Changes to a minibinder against a Nitrospirota transcriptional repressor

Our target was a transcriptional repressor from Nitrospirota, or possibly one domain of it: MATSIVDSLKAGGKKLTKARKAILAVLERNTLPITAAEVHAGLVKARTDVDLVTVYRNLAMLQELGLVNAVGFHEGQMRYEVVHGRAHHHHIQCRGCGKIIDLMLCPLKKLTKLIEEQTKFAVDGHALEFFGWCPQCR

The starting minibinder was this: GLTARMSRDLEEFMETLEELVREFPEAQYTAKKMADMVMKELAEYDEDSGNDEALARYLARRLKEARRLLREARRHHRRGGDMAEFFRRQ

Co-folded model of the target and the binder:
């Protein structure tokens, strides 16, 4: 995965800077999406002294290159995660407490085929987020 | 300094959009679009050749726009307006 990230940066004309490497490391250590403020806190803990706007700049660049996903929520802060190849990573967030559960399955194969048939596009990705109430909040 | 101001304005911009969506769920698409525009501008900004003062003015402008939208949404809601129609026009 790290080699693929380097290859994607090179294809986009970008270098793997110390700041980018540190941001990716913070994101990779977290199995669930985290906020830009949490990324920044992780960088401070790792003694990478950057400001929040620099964190956002790098997250935006990594997102543009497809290396980071922004996971937006109706009632929560924007959160970010590393893209792990073709593995389907969907999330469900509790509207009460904000708890996020990782969903390791994607039931969209049939839907994707219908879309390709209808539009003649070759579909190479999708974004899908779920919201609900965890056992503690329902 | 200038970087601290930009960080503050960006944080306040995102917080304003979060408040907008929390208060008016119908704003979700509009808020996402506004956030995406700012993120795209940040992604295109080259720190070595970019104009920090121009970016700072851009972020301040976007924050002002987000705050205005929140105020207008609140006013429209208080007058009993259709919030889905309101955000469709944004």
């Amino acid at each position: 995965m790290a080699t693929s990230i380097v290859d994607s940066l090179k294809a986009g004309g970008k270098k793997l800077t110390k700041a980018r490497k540190a941001i990716l490391a913070v994101l990779e250590r977290n199995t669930l999406p985290i906020t830009a403020a949490e990324v920044h806190a992780g960088l401070v803990k790792a003694r990478t002294d950057v400001d929040l706007v620099t964190v956002y700049r790098n997250l935006a660049m990594l997102q543009e290159l497809g290396l980071v996903n922004a996971v937006g929520f109706h009632e929560g802060q924007m959160r970010y995660e590393v893209v792990h190849g073709r593995a389907h990573h969907h999330h469900i967030q509790c509207r009460g407490c904000g708890k996020i559960i990782d969903l390791m399955l994607c039931p969209l194969k049939k839907l994707t085929k219908l879309i390709e048939e209808q539009t003649k596009f070759a579909v190479d990705g999708h974004a899908l987020e779920f919201f609900g109430w965890c056992p503690q909040c329902r | 300094g200038l970087t601290a101001r930009m960080s503050r304005d960006l944080e306040e911009f995102m917080e304003t959009l979060e408040e907008l969506v929390r208060e008016f769920p119908e704003a979700q698409y509009t808020a996402k679009k506004m956030a995406d525009m700012v993120m795209k501008e940040l992604a295109e900004y080259d720190e070595d050749s970019g104009n920090d003062e121009a970016l700072a003015r851009y972020l301040a402008r976007r924050l002002k726009e987000a705050r205005r939208l929140l105020r207008e949404a609140r006013r429209h809601h208080r007058r009993g307006g259709d919030m889905a129609e309101f955000f469709r026009r944004q």

All structures and binding effects here are model predictions, so experiments might show otherwise.

1. We began with E to D at binder position 47. With this change in place, the binder was predicted to bind about as well as before. The glutamate, in a loop, had formed a salt bridge with target R57, which the shorter aspartate hardly reached. That bridge seemed dispensable, though a new contact between binder M14 and target F73 may have compensated. The starting design remained the running best.

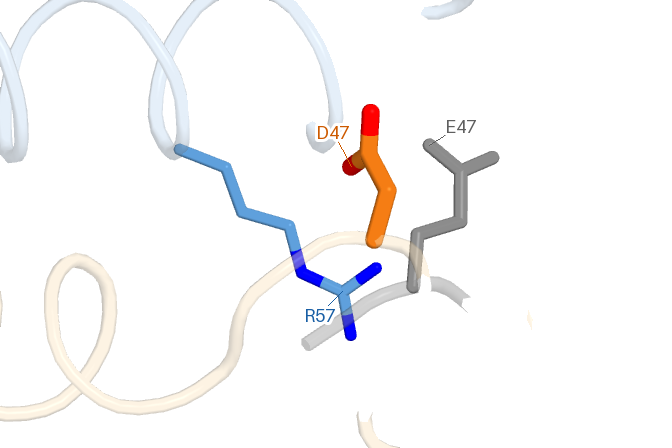
E to D at position 47 beside target R57, with the old side chain gray, the new one orange and target residues blue. Each close-up shows one of several predicted models, with close polar atoms joined by dashes; the description keeps to bonds found in a majority of the models.

2. Next came M to P at position 39 and Y to D at position 45, both in helix 2. Binding-wise, the variant was predicted to be severely impaired, and it was dropped. The methionine had rested against target Y56, A60 and Y80, and the tyrosine against R57. No reliable pose emerged, so disruption of the helix by proline was only a plausible guess.

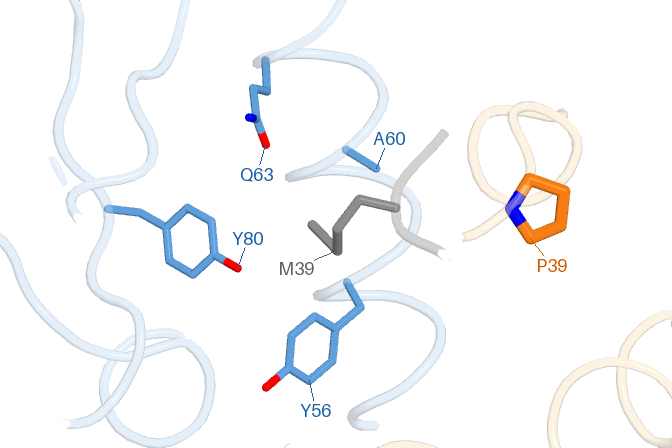
M to P at position 39, with the variant laid onto the earlier pose, near target Y56, A60, Q63 and Y80.

3. With L to N at position 42, the prediction was that the binder might well bind far less avidly, so leucine stayed. From helix 2, it had leaned on target Y56 and R57, whereas the variant could not be placed with confidence. A small polar amide was presumably a poor partner for an aromatic ring and the hydrocarbon stretch of an arginine.

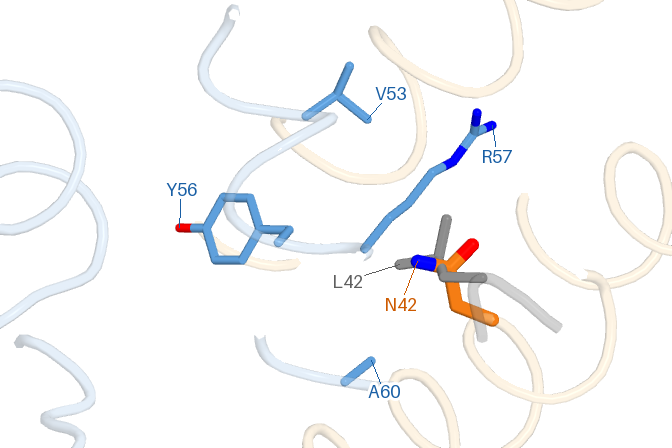
L to N at position 42, near target V53, Y56, R57 and A60.

4. This variant combined E to L at position 18, in helix 1, with L to M at position 42. Per the model, the pair probably did little to affinity, and neither was kept. Position 18 traded target Q77 for G76, and binder Q28 and K32 gained contact with target F73. Methionine preserved the contacts with target Y56 and R57, suggesting that another hydrophobic side chain could serve at 42.

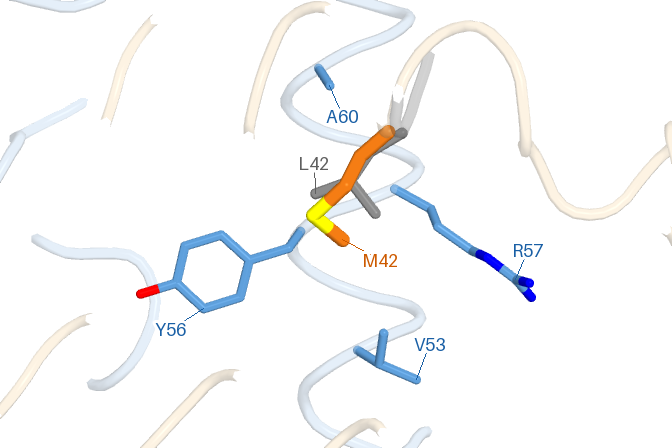
L to M at position 42, near target V53, Y56, R57 and A60.

5. With A to G at position 27 in place, the modelled binder plausibly bound about the same. Neither residue made lasting contact with the target from this spot in helix 2, which probably explained the indifference. Alanine was retained.

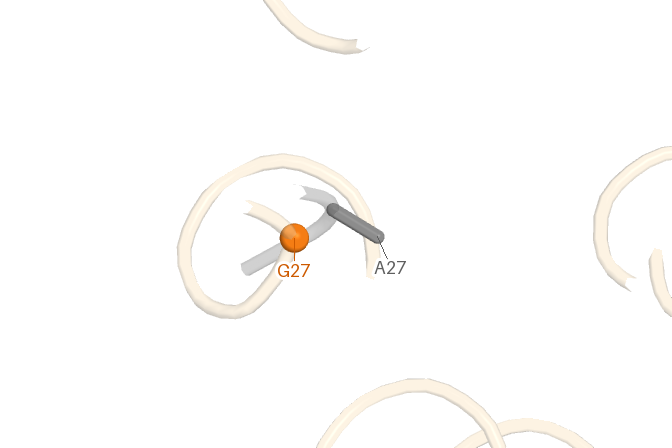
A to G at position 27, with no target residue close enough to draw.

6. Binding-wise, the variant with Q to N at position 28 was predicted to be essentially unchanged, and it was set aside. The helix 2 glutamine had touched and hydrogen-bonded to target H74; asparagine bonded to the backbone of F73 instead. Binder K32 and A35 gained contacts nearby, while binder T3 left target D51 and binder S7 lost its hydrogen bond to target V53. Gains and losses apparently balanced.

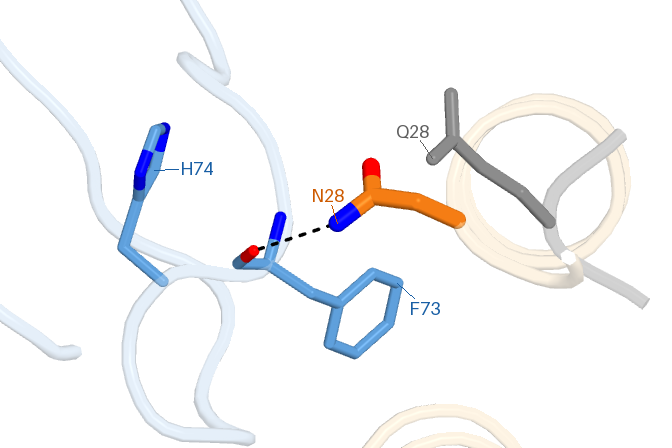
Q to N at position 28, near target F73 and H74.

7. With M to L at position 39 and L to D at position 55, the model suggested that the binder might well bind less avidly. Both were discarded. The methionine had lain against target Y56, A60 and Y80, while binder L55, in helix 3, had no consistent target partner. A branched leucine may have fitted poorly, or aspartate may have unsettled the binder's fold, but without a dependable pose the contacts could not tell us.

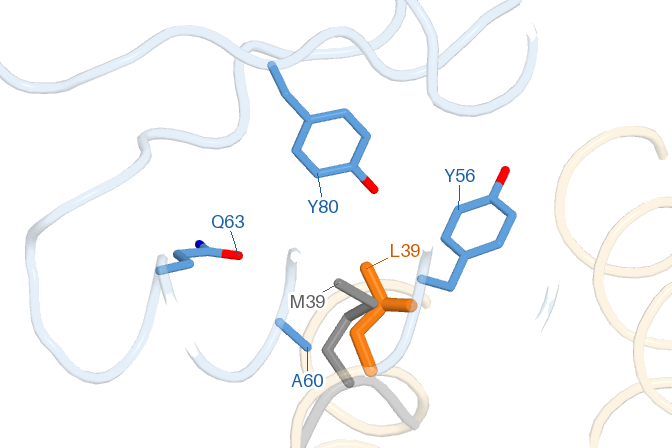
M to L at position 39, near target Y56, A60, Q63 and Y80.

8. Per the model, Y to I at position 45 probably left affinity about where it was. The tyrosine had lain along target R57, which isoleucine only grazed, so the ring seemed to contribute little. The running best was still the starting design.

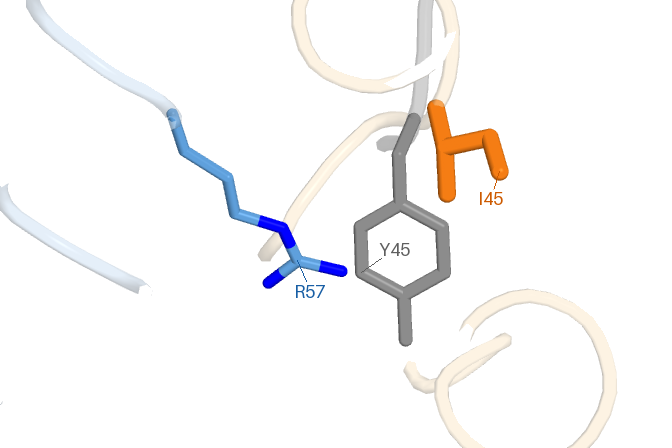
Y to I at position 45, beside target R57.

9. With E to K at position 18 in place, the binder was predicted to bind far better, and it became the running best. Glutamate had contacted target Q77; lysine reached both G76 and Q77. Along helix 1, binder M6 and S7 settled against target V53, and binder V21 against target E75. A positive charge may have suited the loop bearing that acidic E75, since merely removing the negative charge, in variant 4, had brought no evident gain.

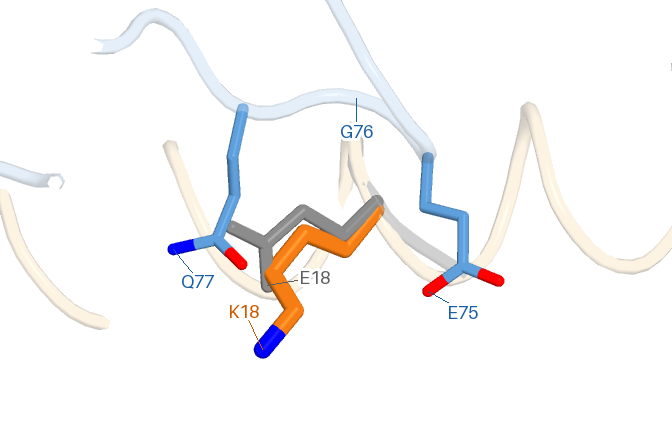
E to K at position 18, with the old binder laid onto the new pose, near target E75, G76 and Q77.

10. Then came L to V at position 10 and E to D at position 47. Binding-wise, this variant was predicted to be improved, and both changes were carried forward. Valine kept leucine's contacts from helix 1 to target V53 and Y56, and aspartate kept the hydrogen bond to target N58 that glutamate had made in the running best. Binder R22 gained a salt bridge to target E75, while binder S7 eased off target V53. The shorter side chains may have let the binder reseat, but neither could be credited alone.

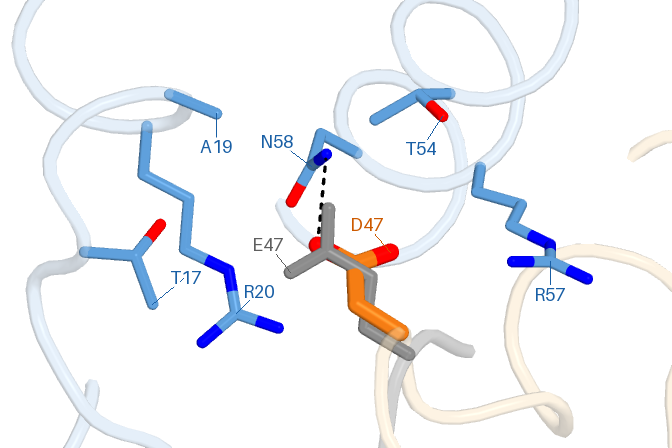
E to D at position 47, near target R20, T54, R57 and N58.

11. With S to W at position 7 and K to A at position 18, the binder was expected to bind less avidly, and the running best stood. The helix 1 serine had hydrogen-bonded to the backbone of target L52 and V53; tryptophan instead spread across V53, Y56 and R57. Alanine met target F73 and G76 rather than Q77. The pose shifted, costing binder T3, M6 and V10 contacts with target D51 or V53. Added bulk, lost charge or both could have been responsible.

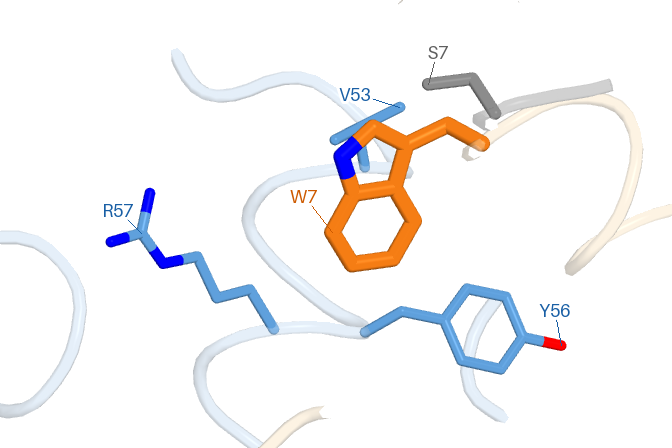
S to W at position 7, with the old binder laid onto the new pose, near target V53, Y56 and R57.

12. Per the model, R to N at position 22 together with D to F at position 47 probably lowered affinity, so neither was adopted. In helix 1, asparagine gave up the salt bridge to target E75. In the loop, phenylalanine lay against target R57 and N58 but could not supply the hydrogen bond to N58. The polar losses seemingly outweighed this packing and a new hydrogen bond from the backbone of binder D46 to target R57.

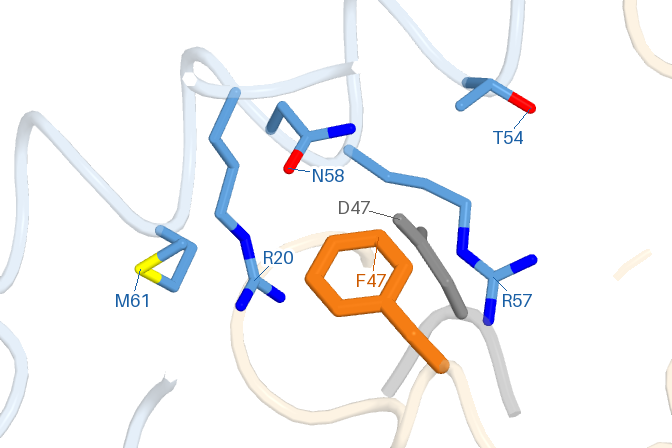
D to F at position 47, near target R20, T54, R57, N58 and M61.

13. With D to A at position 46 in place, the modelled binder plausibly bound much as before, and aspartate stayed. This loop residue had only brushed target K14 and R57, whereas alanine nestled against M61. Binder D47 also gained salt bridges to target K14 and R20. The contacts did not explain why these additions brought no benefit.

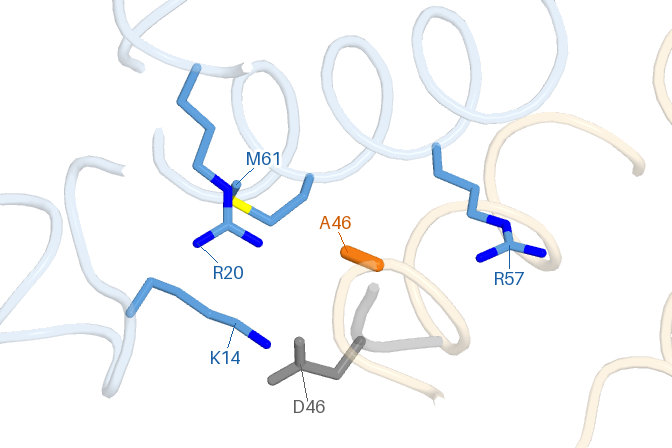
D to A at position 46, near target K14, R20, R57 and M61.

14. This variant paired E to G at position 11 with A to H at position 35. Binding-wise, it was computed to be improved, and it became the running best. Glycine largely gave up glutamate's contact with target L52, but binder S7 and V10 closed in on that leucine. In helix 2, histidine kept alanine's contact with target F73 and extended to M78. Closer packing at either site may have outweighed the loss of binder R22's bridge to target E75 and binder M39's contact with target Y80.

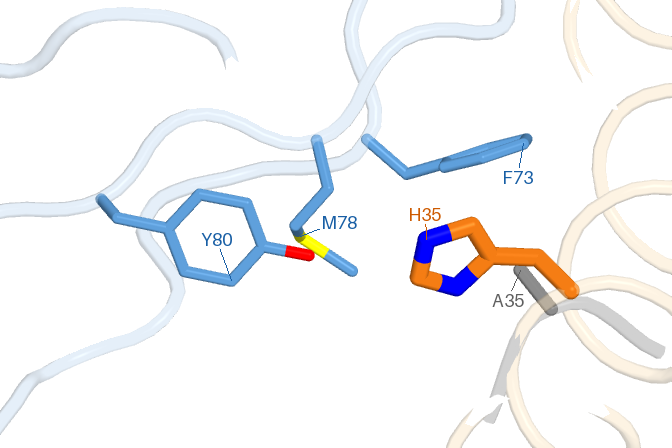
A to H at position 35, near target F73, M78 and Y80.

15. With L to R at position 17 and D to T at position 52, the prediction was that the binder might well bind less avidly, and both were dropped. The helix 1 leucine had scarcely reached target G76; arginine hydrogen-bonded to its backbone and touched M78. But threonine, in helix 3, lost aspartate's salt bridge to target R57. Helix 2 gained contacts with target Y80 while losing others with F73 and Y56. The lost bridge was a reasonable suspect, though never tested alone.

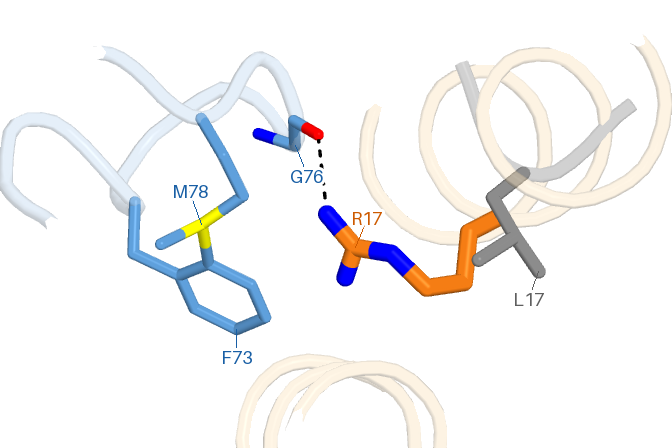
L to R at position 17, near target F73, G76 and M78.

16. Per the model, S to N at position 7 with Y to A at position 45 probably reduced affinity, leaving the running best in place. Asparagine kept the hydrogen bonds to the backbone of target L52 and V53, but leaned on D51 rather than L52. Binder T3 and M6 lost their contacts with target D51 and V53, respectively. Position 45 only skimmed target R57 before and after, so crowding at 7 was a tempting but unproven explanation.

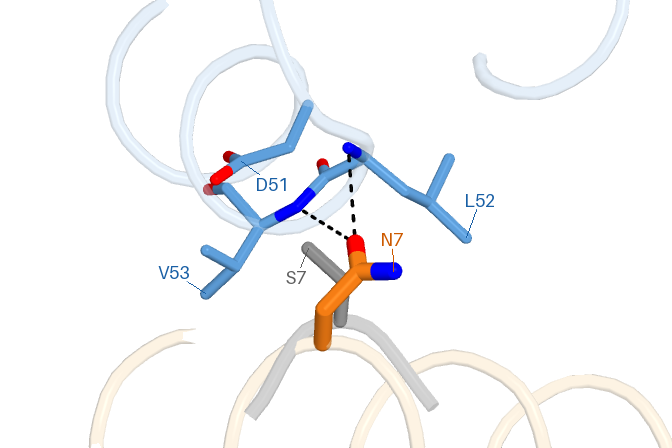
S to N at position 7, near target D51, L52 and V53.

The overall best was variant 14, predicted to bind far better than the start, with a confidently modelled interface. It carried L to V at position 10, E to G at 11, E to K at 18, A to H at 35 and E to D at 47: GLTARMSRDVGEFMETLKELVREFPEAQYTAKKMHDMVMKELAEYDDDSGNDEALARYLARRLKEARRLLREARRHHRRGGDMAEFFRRQ

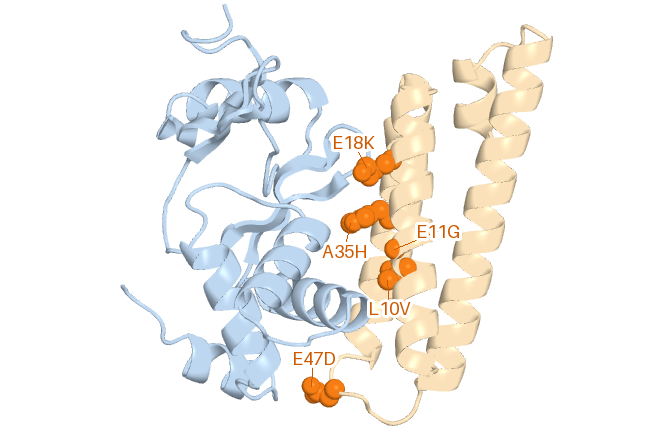
The whole final complex, with the target pale blue, the binder pale orange and side chains that differ from the start as orange spheres.

So what did this target want? The predictions favored hydrophobic side chains at binder positions 10, 14, 39 and 42 around target Y56, with a small serine at 7 bonding to the backbone of target L52 and V53. Lysine at 18, beside target E75 to Q77, gave the clearest single gain. Histidine at 35, against target F73 and M78, was favored together with glycine at 11. Aspartates at 46, 47, 48 and 52 complemented the target's basic K14, R20 and R57, although the one at 46 was replaceable.

The predictions argued most directly against polar asparagine at 42. On the weaker evidence of paired changes, they also discouraged proline or leucine at 39, larger residues at 7, and giving up the charges at 18, 47 or 52.